# Exploring a minibinder against a DUF4304 protein

The starting design is a 94-residue minibinder that sets strands and loops against its target, a DUF4304 domain-containing protein from Pseudomonadota. All structures and binding effects here are computed predictions, not measurements.

Target: MPTPSPVVSQFEFSTVALLSQGNGNERARQDDPGVEEVVQPYLRSAKFSGAFPHYRRIGNDRIDLVTFQFDKNGGGFIMETAQCSVDGIITAWGAHIAPSKATAWDVHPDKRTRIKAKAGAGTNAWFRFDESLPSIVAEDALKHLKAALGRPEISN

Starting design: MRRIPLSPRLRRRARRAYRRAKRIARENGLDADNIVLYIDYEGDFYFGSEADDGYHPHRVAPDDDDEDDDDEDEELPGVYVVFDPEDLEELERQ

The two are predicted to dock like this:
């Protein structure tokens, strides 16, 4: 845990830029709209392992990958899905990523699928929890995730 | 939008990851001047280049210098942290 600091001064930009702007105390949750609590039970039921924001499902023929990407300016996210070999991934820079560590961000961007709230370019098309209640946005993200993974309600 | 506090150890790790990300970007024709850095809850770093509206994160693979920092002792913020180019430039100045 970082050492508590007084309200920062302007000459320490790293502190100002990286600290929460709450009621005089810095916050530790910059990108926590509550979506983890909504999607993780579904992902576990679909046999995904890992921890937010990176999930993987290691099958016999491939590994399925889901990663949440947050807007660098805050207030939004998307999900990215991808697949890779059961042997893991050789990244564009030559690193070998083991199957148990693979993430969608290790797969070449051209082979990732982005899941957005709506069609369009730019982060306006992302799941915007700065425009709607985070719980509503999280449920919408779950609906899209279910559709993208092809997993119907299991009623068998 | 929220900001989170960073420990000195996390700042050092982010600075090293940023330098590696810049090297990777330069070597591979990506825009090293507009890097966005991410750290996840497990302590792994990723970078994107904000040359497009969708920037596509890539893992910042550790090198030998990172093995002297045992990551098991890190207190990481909630979900993960995003550093924009201005934050990263400030990290370079200590």
């Amino acid at each position: 845990m970082p050492t508590p600091s007084p309200v920062v001064s302007q000459f320490e930009f790293s502190t100002v830029a990286l600290l929460s702007q709450g009621n005089g105390n810095e916050r530790a949750r910059q990108d926590d709209p509550g979506v983890e609590e909504v999607v993780q039970p579904y992902l576990r039921s679909a046999k995904f392992s890992g921890a937010f924001p990176h999930y993987r499902r290691i099958g016999n023929d491939r590994i399925d990958l889901v990663t949440f990407q947050f807007d660098k300016n805050g207030g939004g996210f998307i999900m990215e899905t991808a697949q890779c070999s059961v042997d893991g991934i050789i990244t564009a820079w030559g690193a070998h990523i083991a199957p148990s560590k693979a993430t969608a961000w290790d797969v070449h961007p051209d082979k990732r699928t982005r899941i957005k709230a709506k069609a369009g370019a730019g982060t306006n098309a992302w799941f915007r929890f700065d425009e709607s209640l985070p719980s509503i946005v999280a449920e919408d993200a779950l609906k899209h995730l279910k559709a993208a993974l092809g997993r119907p309600e299991i009623s068998n | 939008m929220r900001r989170i506090p960073l420990s000195p150890r996390l700042r050092r790790r982010a600075r090293r990851a940023y330098r590696r990300a810049k090297r990777i970007a330069r070597e591979n024709g990506l825009d090293a001047d507009n890097i966005v850095l991410y750290i996840d809850y497990e302590g792994d770093f990723y970078f994107g280049s904000e040359a497009d509206d969708g920037y596509h994160p890539h893992r910042v693979a550790p090198d030998d210098d990172d093995e002297d920092d045992d990551d098991e002792d890190e207190e990481l913020p909630g979900v993960y942290v995003v550093f924009d180019p201005e934050d990263l430039e400030e990290l370079e100045r200590q």

Binder Y38 and Y46 lie against target W105, while the binder loop from G54 to R59 runs past target Q69, D106 and R114. Each round mutates the reference, the best design so far, which stays unchanged unless stated.

## Round 1

Binder strand residue Y46 touches target H54 and W105. How does Y46E affect the bound state?

Prediction: It is strongly destabilised.

No reliable pose emerges. A charged carboxylate is probably a poor substitute for a ring against this aromatic patch.

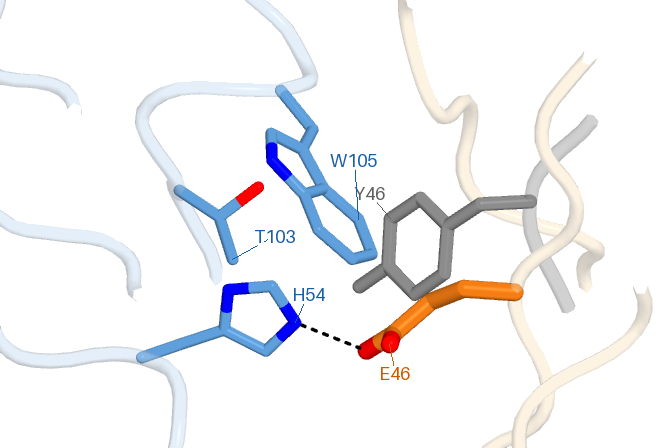
Y46E (old side chain gray, new orange) with target H54, T103 and W105 (blue). Here and below, any dashes link polar atoms that lie close in one sampled model; the text counts only contacts that most of the models share.

## Round 2

Binder loop residue P5 grazes target E26. Is P5E better, worse or the same for binding?

Prediction: About the same.

The glutamate finds no lasting partner, suggesting this position contributes little.

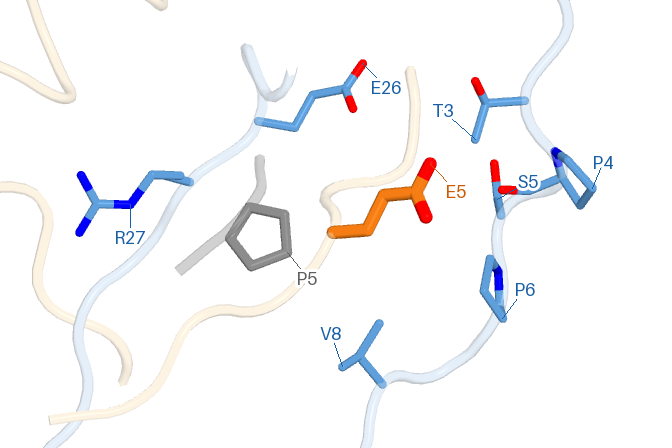
P5E with target E26 and R27.

## Round 3

Binder loop residue I4 rests against target A28. If we make I4W, do we lose affinity?

Prediction: No, affinity is roughly kept.

The pose shifts and tryptophan makes no stable contact, so the original one seems dispensable.

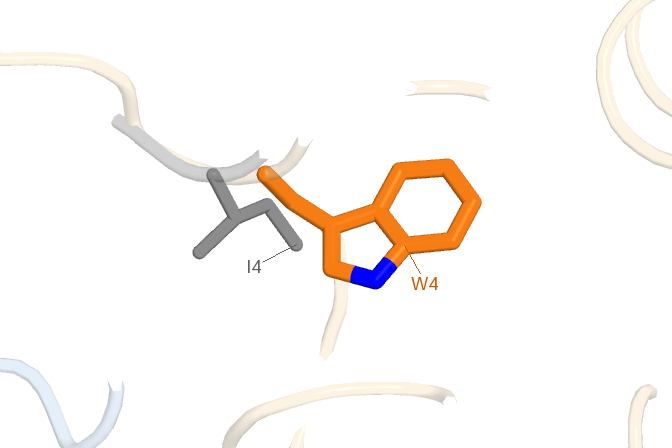
I4W, with the old binder overlaid on the new pose and no target residue near enough to draw.

## Round 4

Binder loop residue D84 has no persistent target contact. Is D84T favourable for binding?

Prediction: Yes, favourable.

Threonine meets target R29, while binder L6 and R11 gain contacts with target R27 and E26. The smaller, neutral residue may help these segments settle. D84T enters the reference.

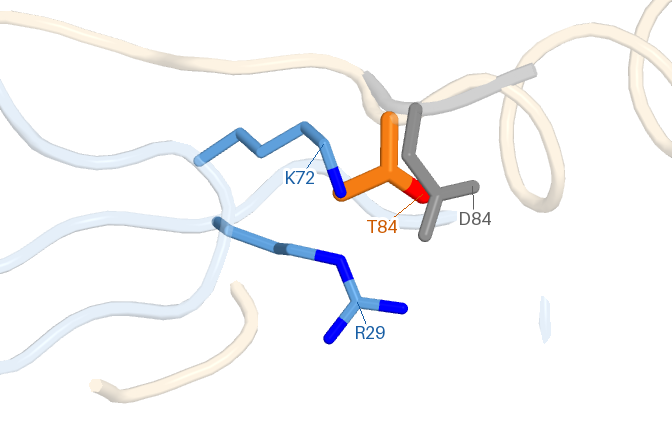
D84T with target R29 and K72.

## Round 5

Binder loop residue H56 touches target P109 and R114, strand residues V81 and F83 touch target A28, and helical L91 has no steady partner. Does H56D/V81A/F83H/L91R send binding up, down or leave it flat?

Prediction: Far down.

The pose shifts and both A28 contacts disappear. Binder D56 forms a salt bridge with target R114 but approaches the like-charged E80. Lost hydrophobic packing may contribute, though no mutation is isolated.

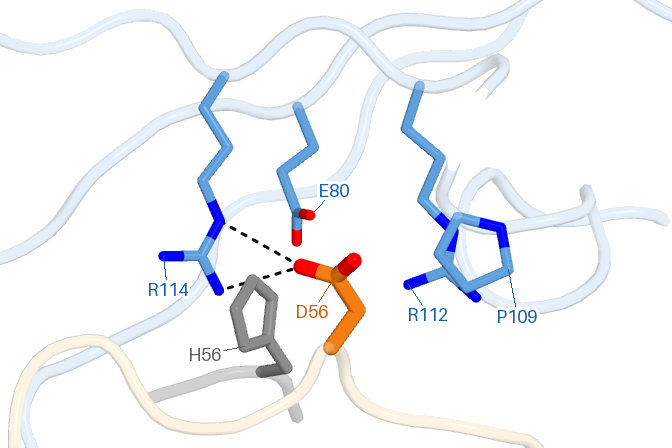
H56D with target E80, P109, R112 and R114.

## Round 6

Binder loop residue L6 leans on target R27. What is the impact of L6Y on binding?

Prediction: Negative, most likely.

Tyrosine holds no contact, perhaps because its rigid ring fits poorly where leucine sat.

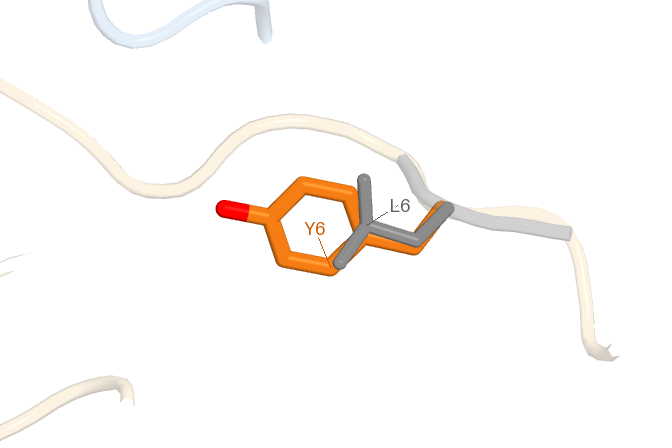
L6Y, with the old binder overlaid on the new pose and no target residue near enough to draw.

## Round 7

At the binder's N-terminus, M1 touches target R29–D31 and N73, and R3 lies near target R27 and R29. Binder D44 and E50 form salt bridges with target K101 and K72, respectively. How does M1W/R3Y/D44S/E50Q affect the bound state?

Prediction: It is destabilised.

Both new rings find contacts, but both salt bridges vanish. Losing those charge pairs may outweigh the packing.

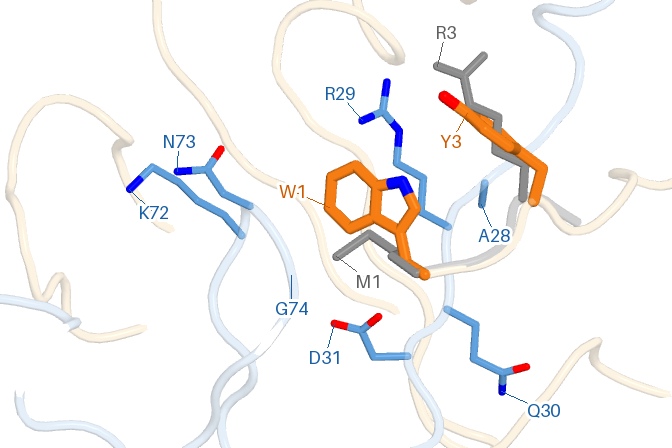
M1W/R3Y with target R29, D31, K72 and N73.

## Round 8

In the binder's strands, V36 touches target K72, D44 pairs with K101, Y46 meets H54 and W105, and F47 brushes W93. Is V36E/D44E/Y46R/F47I better, worse or the same?

Prediction: Much worse.

The binder cannot be placed with confidence. As in round 1, a charged residue replaces Y46, making that mutation the leading suspect.

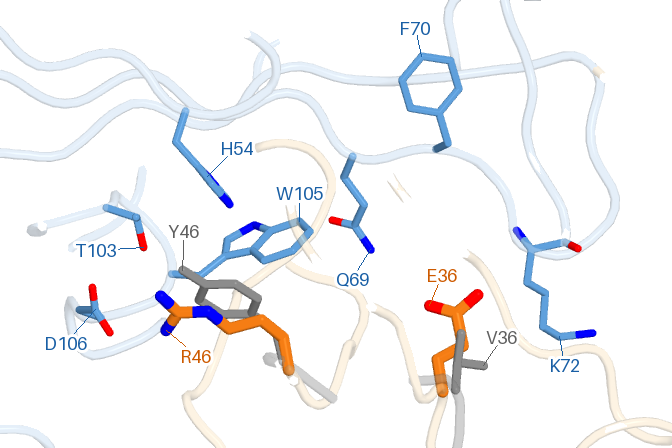
Y46R and V36E, overlaid on the earlier design's pose, with target H54, K72 and W105.

## Round 9

Binder G54 skims target R114, and Y55's backbone hydrogen-bonds to target Q69 and R114. Binder Y80 touches target P53, F70 and W105, and V81 touches A28. Does G54W/Y55I/Y80Q/V81Q cost affinity?

Prediction: Yes, affinity falls sharply.

The pose shifts. Binder W54 reaches target R114, but I55 loses its bond there, and the glutamines give up target P53, F70 and A28. Polar side chains probably suit those nonpolar surfaces poorly.

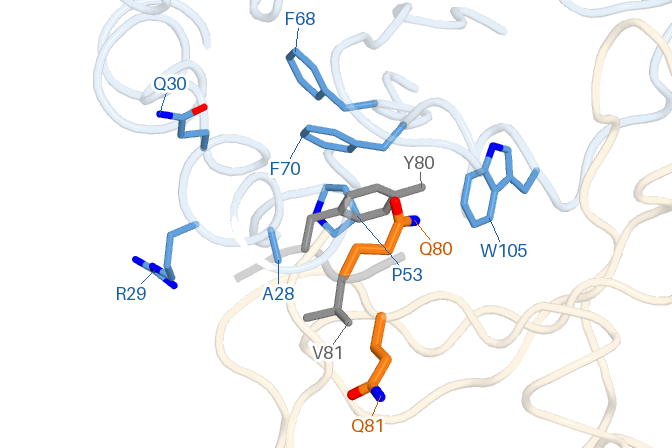
Y80Q/V81Q with target A28, P53, F70 and W105.

## Round 10

Binder loop residue R59 touches target I97, forms a salt bridge with D106 and hydrogen-bonds to K101's backbone. Binder R2 and V79 contact target Q30, and L6 meets R27. Is R2E/L6M/R59Y/V79F favourable?

Prediction: No, strongly unfavourable.

Binder M6 broadens its contacts, while F79 loses its partner. Y59 keeps target I97 but neither polar link, a plausible cost of removing arginine.

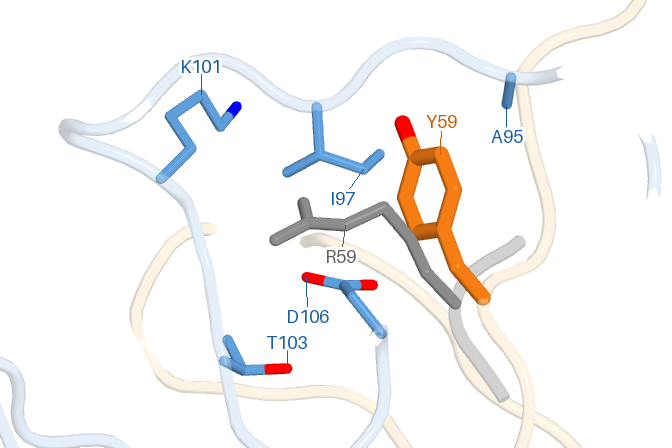
R59Y with target A95, I97, K101 and D106.

## Round 11

Binder helix residue I24 touches target W93, while loop residues Y41 and H56 touch target A51 and P109/R114, respectively. Binder V82 shares a backbone hydrogen bond with target R29. Is binding up, down or flat with I24Q/Y41M/H56Y/V82I?

Prediction: Up.

In a shifted pose, Q24 retains target W93, M41 meets F52, Y56 adds R112, and I82 only grazes F70 and D71. Better packing may help, but no single mutation can claim credit. All four enter the reference.

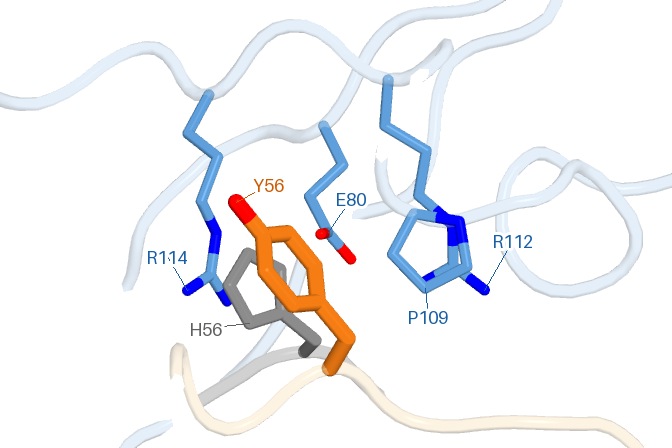
H56Y with target E80, P109, R112 and R114.

## Round 12

Binder M1 now brushes target R29, Y38 touches W105, and A61 touches W93. Binder R59 keeps its links to target D106 and K101. What is the impact of M1I/Y38F/R59K/A61I?

Prediction: Strongly negative, most likely.

The pose shifts. Binder F38 and I61 keep their partners, but K59 loses both polar links. Positive charge alone may not replace arginine's branched hydrogen-bonding group.

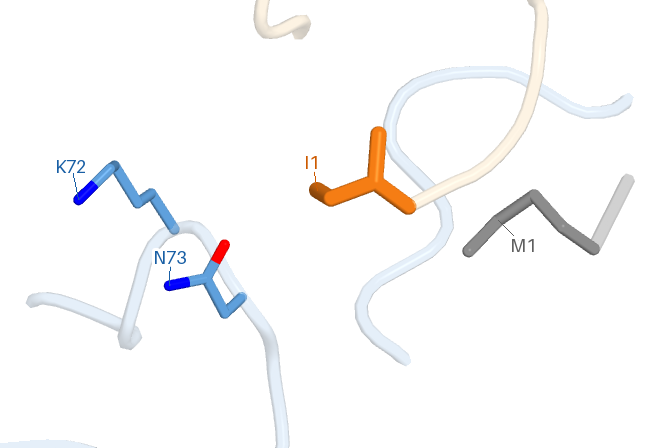
M1I, with the old binder overlaid on the new pose, beside target K72 and N73.

## Round 13

Binder I4 still rests on target A28. How does I4V affect the bound state?

Prediction: It is essentially unaltered.

Valine adds a backbone hydrogen bond with target A28 and touches Q30, while binder E50 loses its salt bridge to target K72. Position 4 again looks tolerant.

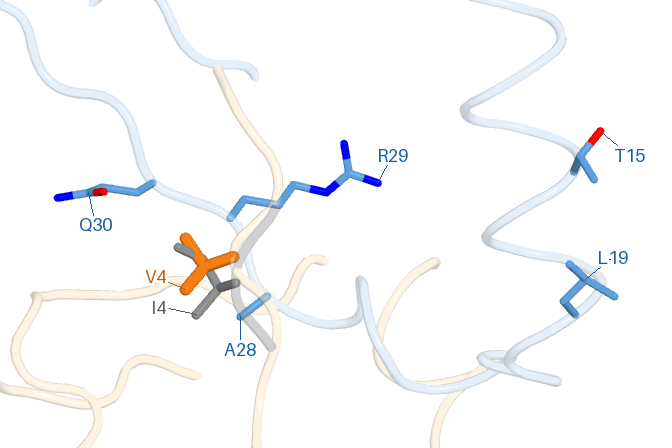
I4V with target A28, R29 and Q30.

## Round 14

Binder P57 sits against target Q69 and W105, and R59 pairs with D106. Binder L6 now lacks a steady partner, and P85 grazes target K72. Is L6A/P57N/R59V/P85H better, worse or the same?

Prediction: Much worse.

The pose shifts, N57 loses target Q69, and V59 cannot form the salt bridge. Removing proline may also loosen the loop.

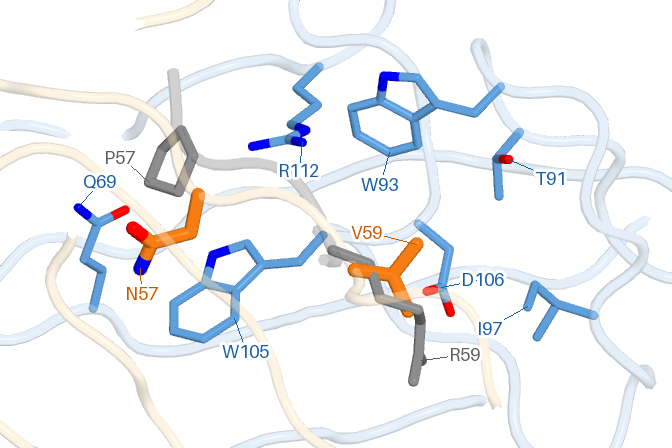
R59V/P57N with target Q69, W93, W105 and D106.

## Round 15

Binder M1 brushes target R29, Y46 meets H54 and W105, A61 meets W93, and Y80 meets P53 and F70. Do we lose affinity with M1Y/Y46F/A61W/Y80W?

Prediction: Yes, affinity falls.

All four keep their partners and most add more, so the contacts do not explain the decline.

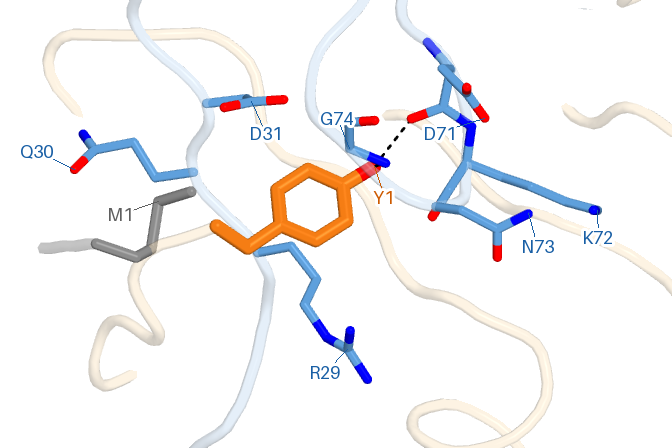
M1Y, with the old binder overlaid on the new pose, beside target R29, D31, N73 and G74.

## Round 16

Binder M1, Y46 and R59 sit as before, and helical E86 has no stable target contact. Is M1L/Y46F/R59K/E86Y favourable?

Prediction: No, strongly unfavourable.

The pose shifts, F46 loses target H54, and K59 retains only target W93. Lysine again misses target D106, a likely contributor.

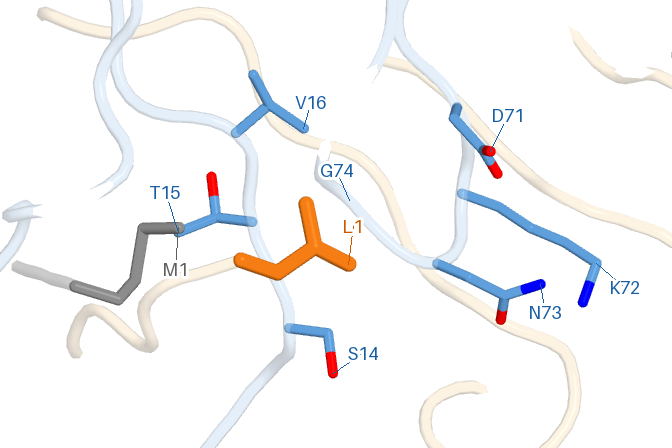
M1L, with the old binder overlaid on the new pose, beside target S14, V16 and K72.

## Round 17

Binder Y56 lies against target P109, R112 and R114. Is binding up, down or flat with Y56D?

Prediction: About flat.

In a shifted pose, aspartate keeps target P109 and forms a salt bridge with R114, perhaps offsetting lost packing and repulsion from target E80. This suggests round 5's decline owes more to its other mutations.

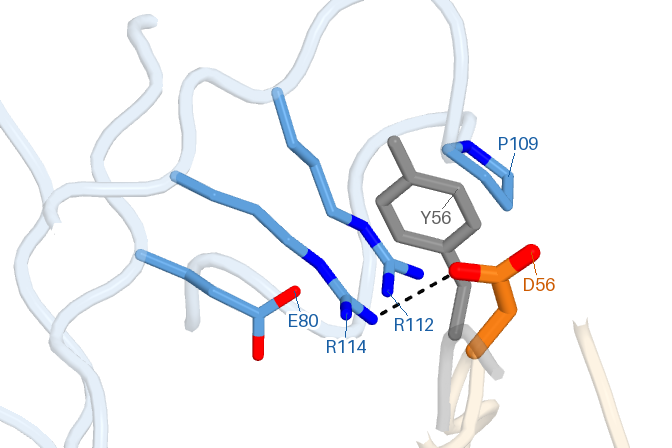
Y56D with target E80, P109, R112 and R114.

## The final design

The best design comes from round 11 and carries I24Q/Y41M/H56Y/V82I/D84T. It has a confidently modelled interface and is predicted to bind far better than the start.

Final design: MRRIPLSPRLRRRARRAYRRAKRQARENGLDADNIVLYIDMEGDFYFGSEADDGYYPHRVAPDDDDEDDDDEDEELPGVYVIFTPEDLEELERQ

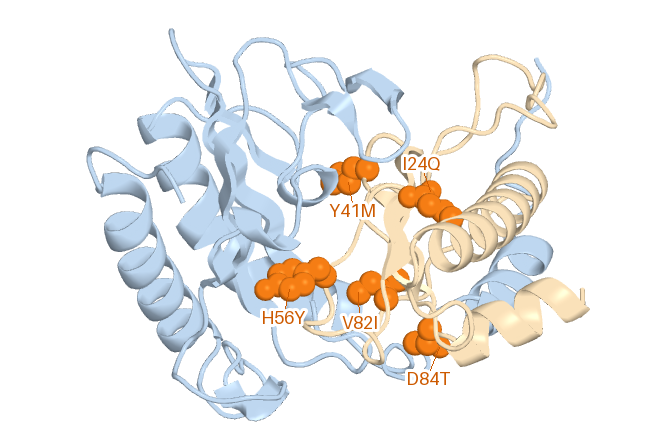
The final complex, with the target pale blue, the binder pale orange and side chains changed from the start as orange spheres.

## What this target wants

The predictions favor tyrosine at binder position 46, against target H54 and W105, and arginine at 59, linking target D106 and K101. Every variant replacing either fares worse, though only Y46E is tested alone.

They also favor keeping the binder's 54–57 loop, with its proline and its backbone bonds to target Q69, R112 and R114. With less certainty, they support an aromatic at 80 against target P53 and F70, and acids at 44 and 50 facing target K101 and K72. Threonine at 84 is the only isolated gain. Position 56 accepts tyrosine or aspartate, and positions 4 and 5 appear tolerant.

Avoid charge at 46, lysine as a stand-in for R59, and adding large rings simply to make more contacts.